The starting design is a 118-residue nanobody modelled against a GNAT family acetyltransferase from Halobacteriales.

Target: MTTVRSATPGEYPAVRSILNAAMLTVPSGLLARGSVLVACDDDRILGGLVLVGDSIEAVAVRPGRRGQGLGTALIERAAARRPRLRAGFDPSVRPFYDSLGFDITCDDGRCEGVLDAG

Starting design: EVQLVESGGGLVQPGGSLTLSCAASGFTVSDYVMAWYRQAPGKKRELVAAILTDGNTYYMDSVKGRFTISRDNAKNSVYLQMNSLRAEDTAVYYCARPDNLLGNNFSWGQGTLVTVSS

Numbering is sequential along each chain, with no antibody scheme. The binder's CDR3 lies across target Ala22 to Leu24, Val59 and Asp90. CDR2 and the framework meet the target helix that begins at Pro91, and CDR1 touches the target loop at Pro63. All structures and outcomes here come from computation, with no assay behind them. Each mutant is built on and compared with the parent sequence, meaning the best design so far.

The first mutant has isoleucine in place of Pro98, a CDR3 residue resting on target Val93. The predicted interaction is strengthened, and this becomes the parent sequence. Ile98 sits against target Ser92, which also gains binder Ala50 but loses binder Tyr37. Binder Leu52 reaches target Phe96, and binder Asp54 hydrogen-bonds to target Gln68. Removing proline's constraint may let the binder settle against the helix.

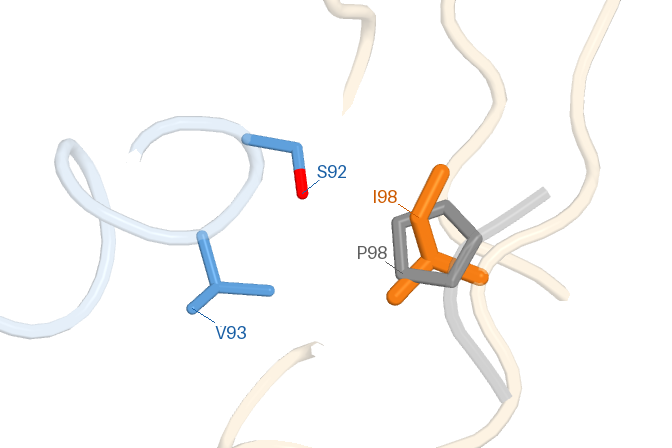
Isoleucine (orange) in place of Pro98 (gray), with target Ser92 and Val93 (blue). Here and below, any dashes link polar atoms that lie close in one sampled model; the description keeps to bonds found in a majority of the models.

Valine in place of Leu102 shortens a CDR3 residue that contacts target Val59 and shares a backbone hydrogen bond with target Asp90. Modelled engagement wanes sharply. The backbone bond survives, but the Val59 contact goes, as do contacts with target Pro63 and Gln68. Valine is probably too short for this site.

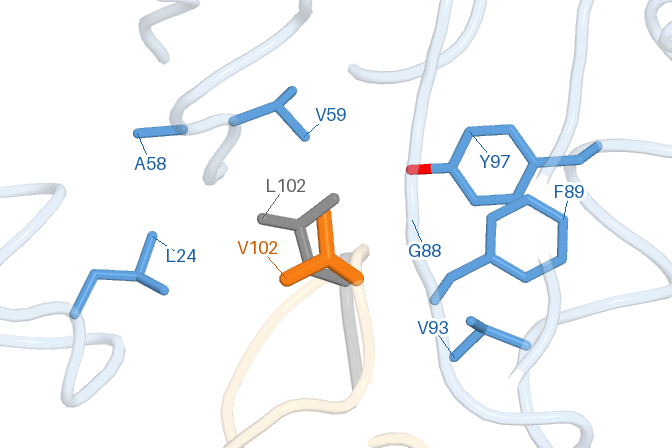
Valine in place of Leu102, near target Leu24, Val59 and Phe89.

The next mutant has arginine in place of Ala50, glutamate in place of Asp54 and glycine in place of Leu101. Ala50 touches target Ser92 and Asp54 bonds to target Gln68, while Leu101 lies against target Val59, Val61 and Phe96. Predicted binding is far weaker than for the parent sequence. No reliable pose emerges; losing the leucine's hydrophobic bulk is one possible cause.

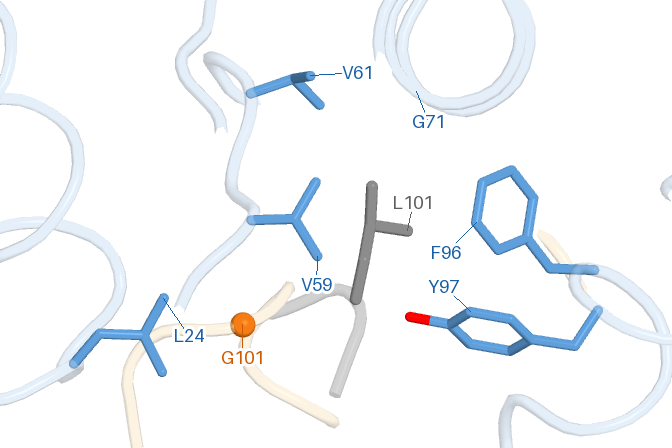
Glycine in place of Leu101, laid onto the parent pose near target Val59, Val61 and Phe96.

Glycine in place of Asn105 removes a CDR3 side chain that leans on target Met23. The edit is predicted to benefit binding and is carried forward. Gly105 only grazes target Ala22 and Met23. Binder Asp99 gains contact with target Ala22 and binder Tyr37 regains its bond to target Ser92, though binder Phe106 eases off target Asp90. The loop may profit from extra room or flexibility.

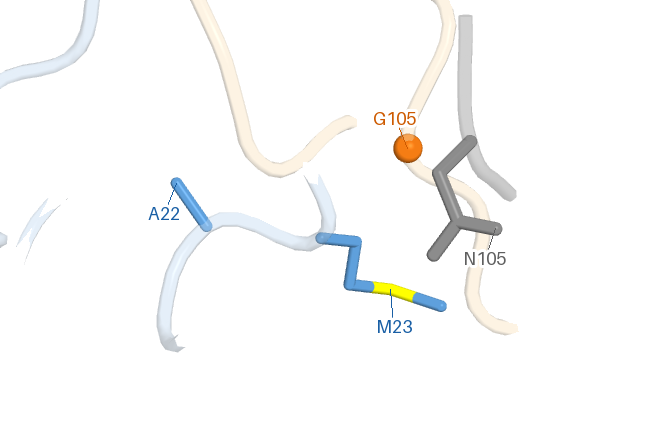
Glycine in place of Asn105, beside target Ala22 and Met23.

Glutamine in place of Val33, valine in place of Tyr58 and tryptophan in place of Asn100 come together. Val33 skims target Ser92 and Val93, Tyr58 covers target Arg94 and Pro95, and Asn100 bonds to the backbone of target Ala22 while touching Leu24. The computed interaction is greatly weakened. With no dependable pose, contacts cannot explain the loss.

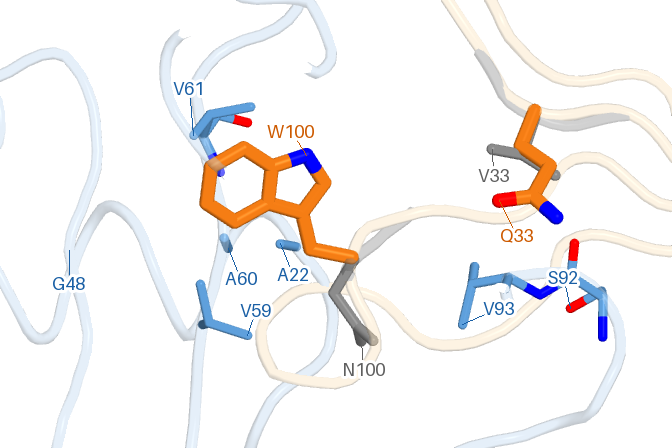
Tryptophan in place of Asn100 and glutamine in place of Val33, laid onto the parent pose near target Ala22, Val59 and Ser92.

Methionine in place of Leu102 offers target Val59 a longer, unbranched neighbour. Predicted engagement wanes. Met102 keeps the leucine's contacts and adds target Leu24, Ile56 and Ala58, while binder Tyr37 loses its bond to target Ser92. Touching more residues need not mean fitting better, and leucine's branched, less flexible shape may suit the site more closely.

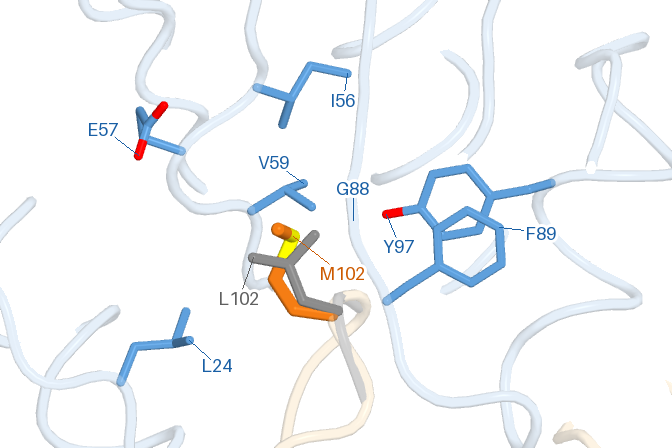
Methionine in place of Leu102, among target Leu24, Ile56 and Val59.

Another mutant has tyrosine in place of Ala50, alanine in place of Thr53 and methionine in place of Leu101. Ala50 meets target Ser92 and Thr53 brushes target Gln68. Leu101 contacts target Val59 and Phe96, and its backbone bonds to target Val59 and Tyr97. Modelled binding is far weaker, and the pose changes. Tyr50 bonds to target Arg94 and Asp98, Ala53 has no lasting contact, and Met101 touches only target Val61. The bulky tyrosine may displace the binder, but its effect is not isolated.

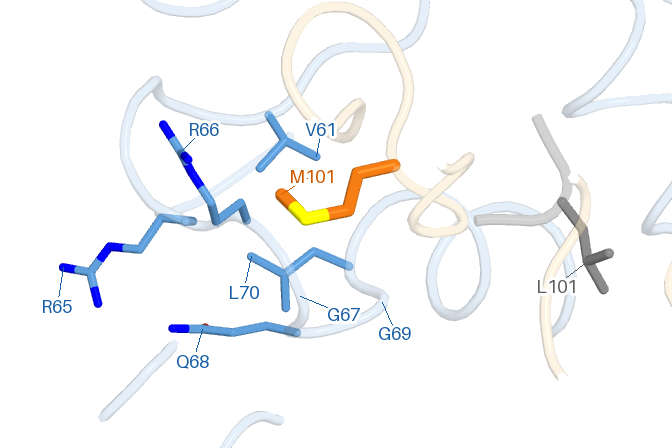
Methionine in place of Leu101, with the parent laid onto the mutant's pose near target Val61, Arg66 and Gln68.

Tyrosine in place of Gly105 adds a ring where the binder hardly meets target Ala22 and Met23. It is predicted to be highly detrimental to binding. Tyr105 rests on Met23 and the backbone of binder Asp99 bonds to target Arg66, but hydrogen bonds to target Ser92 and Gln68 disappear. A side chain here may disturb the loop's seating.

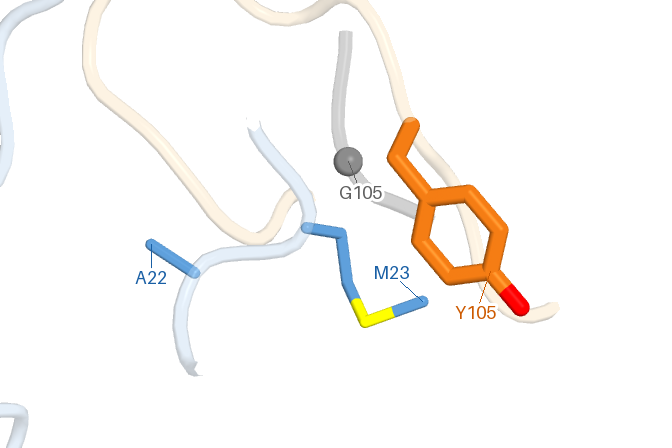
Tyrosine in place of Gly105, beside target Ala22 and Met23.

Glutamate in place of Gly105 brings a charge beside the same target pair. The predicted interaction is greatly weakened. Glu105 touches target Met23 and nothing else changes, so contacts do not explain the drop. Glycine's advantage over asparagine, tyrosine and glutamate suggests a backbone conformation that it adopts most easily.

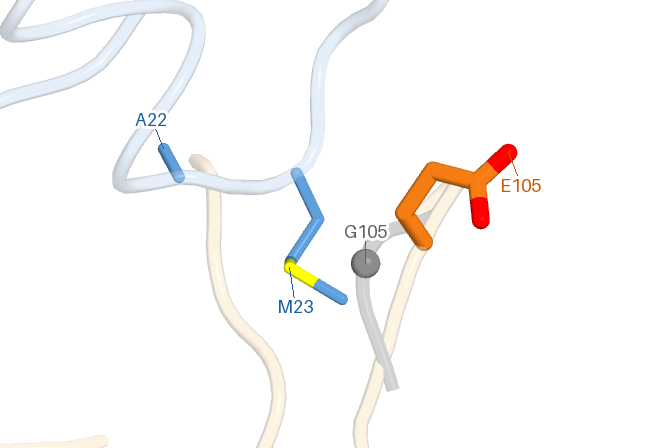
Glutamate in place of Gly105, beside target Ala22 and Met23.

Next come tryptophan in place of Tyr32, valine in place of Leu52 and lysine in place of Leu102. On the target, the first position touches Pro63, the second Gln68, Pro95 and Phe96, and the third Val59 and Asp90. Computed engagement falls steeply. Trp32 keeps Pro63, Val52 keeps only Pro95, and Lys102 adds bonds to the backbones of target Ile56 and Gly88. Burying a charge and shrinking a hydrophobic contact could both be costly.

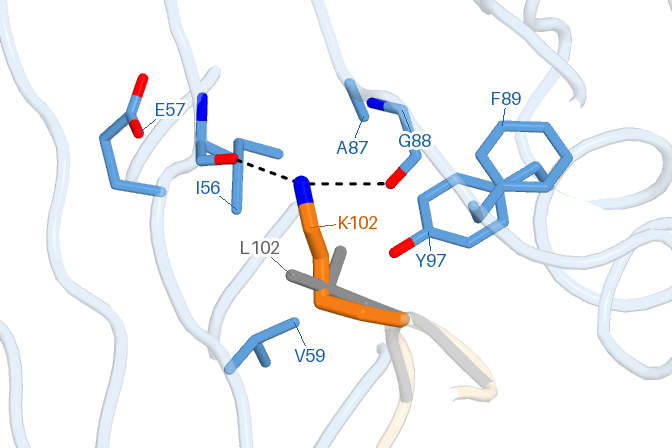
Lysine in place of Leu102, near target Ile56, Val59 and Gly88.

Aspartate in place of Leu102 puts a short acid where leucine meets target Val59. Predicted binding is far weaker than for the parent sequence, with no trustworthy pose. These largely nonpolar surroundings probably cannot repay the cost of stripping water from a carboxylate.

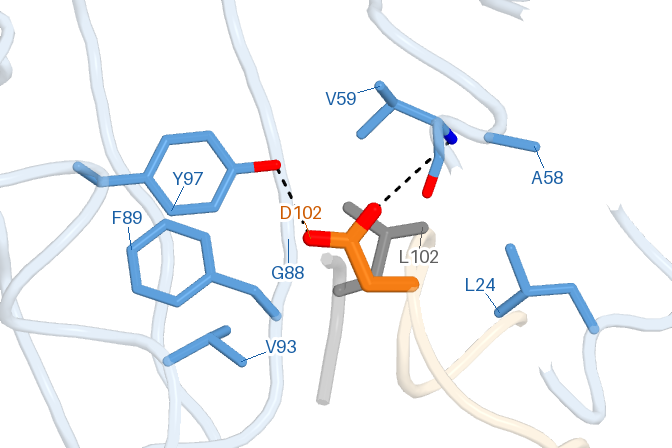
Aspartate in place of Leu102, near target Leu24, Val59 and Phe89.

Tyrosine in place of Val33, aspartate in place of Tyr58 and methionine in place of Asn100 alter two residues facing the target helix and one bonded to target Ala22. The set is expected to harm binding severely. The binder cannot be placed reliably; loss of the asparagine's hydrogen bond is one candidate cause.

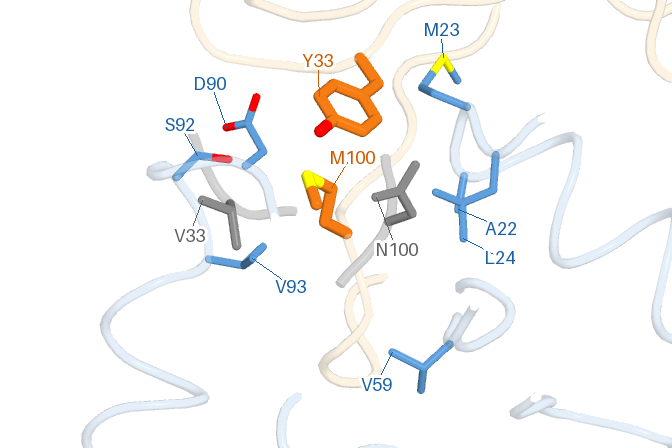
Methionine in place of Asn100 and tyrosine in place of Val33, near target Ala22, Leu24 and Ser92.

Asparagine in place of Asp54 neutralizes the CDR2 residue that hydrogen-bonds to target Gln68. The modelled interaction is weakened. Asn54 touches Gln68 without the bond, and binder Leu52 loses its contact there. The carboxylate is probably the better acceptor for the glutamine's amide.

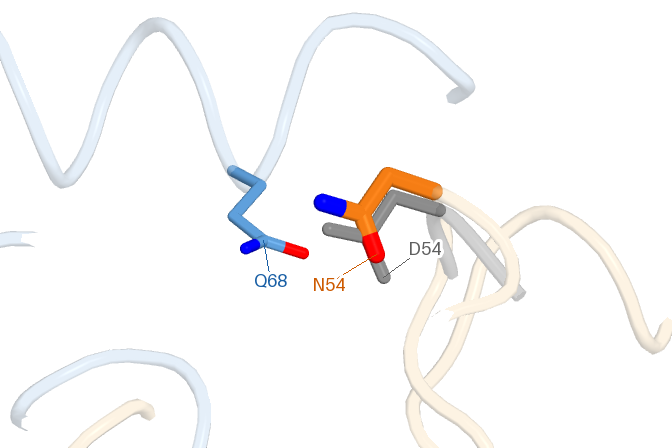
Asparagine in place of Asp54, beside target Gln68.

The next mutant has isoleucine in place of Val33, asparagine in place of Tyr58 and lysine in place of Phe106. Tyr58 lies on target Arg94 and Pro95, whereas Val33 only skims target Ser92 and Val93, and Phe106 target Met23 and Asp90. Predicted engagement intensifies, and all three edits enter the parent sequence. Lys106 forms a salt bridge with target Asp90, and Asn58 bonds to the backbone of target Pro91 while keeping Pro95. Ile33 stays peripheral, and binder Tyr37 loses its bond to target Ser92. The new polar pairings plausibly help, though neither is tested alone.

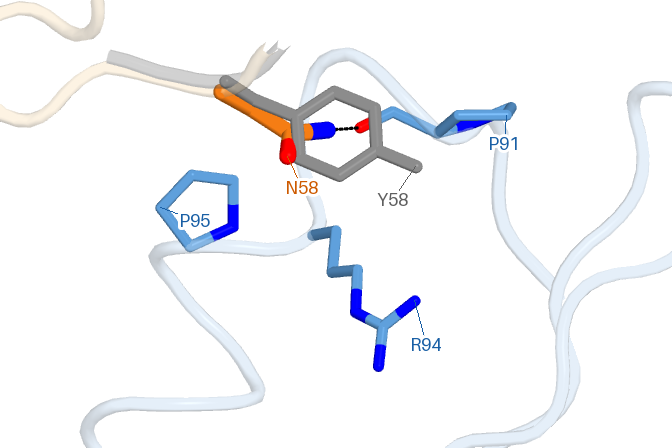
Asparagine in place of Tyr58, with target Pro91, Arg94 and Pro95.

Tyrosine in place of Asp31 and glutamine in place of Tyr32 accompany leucine in place of Gly103. Both CDR1 residues touch target Pro63, Tyr32 also meets target Arg66, and Gly103 grazes target Asp90, Ser92 and Val93. Computed binding is far weaker, and the pose is uncertain. Leucine may crowd the helix, but the CDR1 edits could also be responsible.

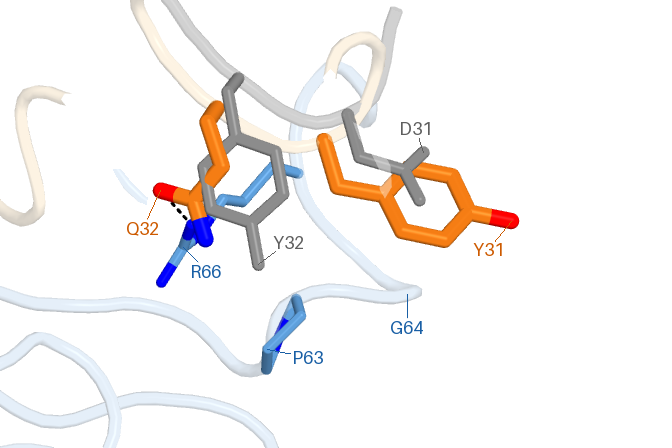
Tyrosine in place of Asp31 and glutamine in place of Tyr32, near target Pro63, Gly64 and Arg66.

Threonine in place of Leu101 changes the side chain lying against target Val59 and Phe96. It is predicted to be very damaging to binding, and no dependable pose results. A small polar residue probably cannot cover this hydrophobic patch, which fits the earlier mutants lacking this leucine.

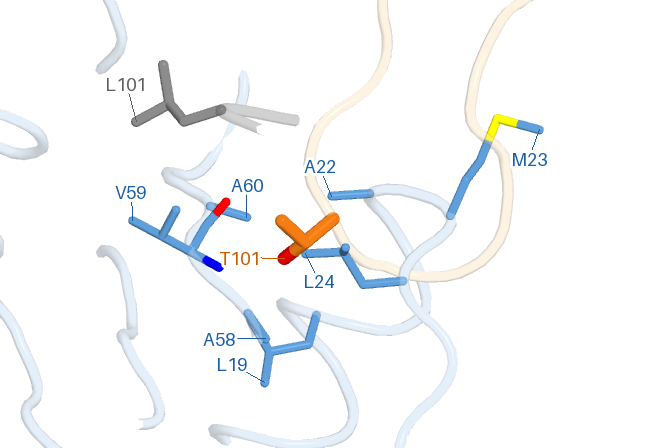
Threonine in place of Leu101, laid onto the parent pose near target Leu24, Ala58 and Val59.

Glutamate in place of Tyr32, tryptophan in place of Leu52 and aspartate in place of Thr53 follow. Tyr32 contacts target Pro63 and Arg66, Leu52 contacts target Pro95 and Phe96, and Thr53 bonds to the backbone of target Gly67. The predicted interaction is weakened. Yet Glu32 forms a salt bridge with target Arg66, Trp52 bonds to the target backbone at Ser92, and Asp53 does so at Arg66 and Gly67. Desolvating the acids or losing the leucine's fit on Pro95 may outweigh these gains.

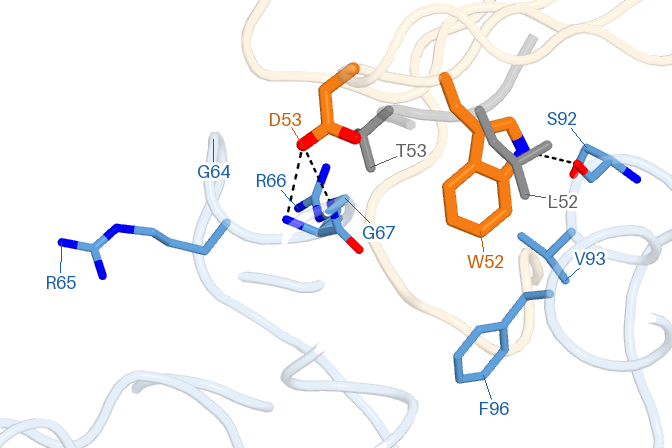
Tryptophan in place of Leu52 and aspartate in place of Thr53, near target Arg66, Gly67, Ser92 and Phe96.

Another mutant has phenylalanine in place of Tyr32, isoleucine in place of Leu52 and leucine in place of Ile98. The first two start with the contacts just described, and Ile98 rests on target Ser92. Modelled engagement wanes sharply. Only the contact between position 32 and target Arg66 is lost, which hardly explains so large a drop.

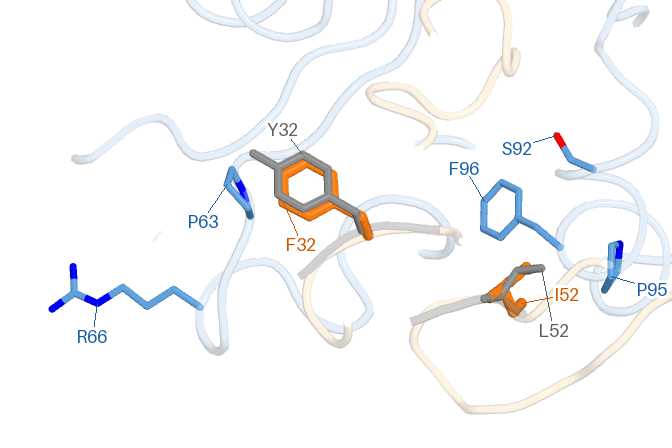
Isoleucine in place of Leu52 and phenylalanine in place of Tyr32, near target Pro63, Arg66, Pro95 and Phe96.

Serine in place of Asn100, methionine in place of Leu102 and tyrosine in place of Lys106 change partners of target Ala22, Val59 and Asp90, respectively. Predicted binding is far weaker than for the parent sequence. Met102 spreads onto target Leu24, Glu57 and Ala58, but the Ala22 hydrogen bond and Asp90 salt bridge vanish. These losses probably add to the cost that methionine carries alone.

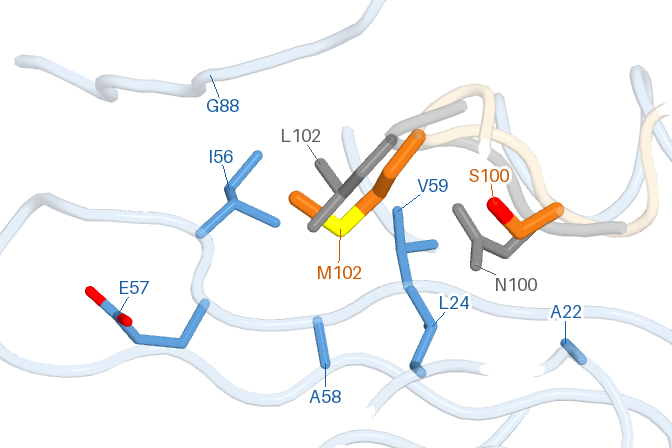
Methionine in place of Leu102 and serine in place of Asn100, near target Ala22, Leu24 and Val59.

The best design overall carries Ile33, Asn58, Ile98, Gly105 and Lys106. It is predicted to bind far better than the starting design, through a confidently modelled interface.

Final design: EVQLVESGGGLVQPGGSLTLSCAASGFTVSDYIMAWYRQAPGKKRELVAAILTDGNTNYMDSVKGRFTISRDNAKNSVYLQMNSLRAEDTAVYYCARIDNLLGNGKSWGQGTLVTVSS

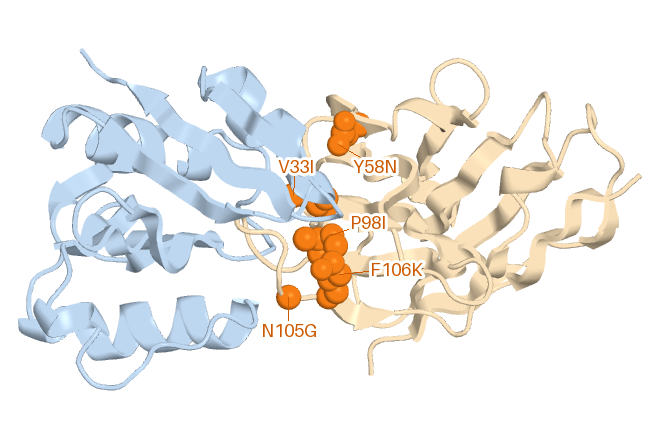
The final complex, with the target pale blue, the binder pale orange and side chains that differ from the start as orange spheres.

Against this target, the predictions favor a CDR3 with leucines at 101 and 102, which together cover target Val59 and Phe96 and make backbone hydrogen bonds to target Val59, Asp90 and Tyr97. Single edits also support isoleucine over proline at binder position 98, glycine at 105, and aspartate over asparagine at 54. Less certainly, since they come from combined edits, the favored partners include Lys106 for target Asp90, Asn58 and Asn100 for exposed target backbone, Tyr32 for target Pro63 and Arg66, and Leu52 for target Pro95 and Phe96.

The predictions disfavor a small polar residue at binder position 101, shorter, longer or charged replacements at 102, and a side chain at 105. They also give no reason to trust an edit merely because it looks conservative or adds contacts.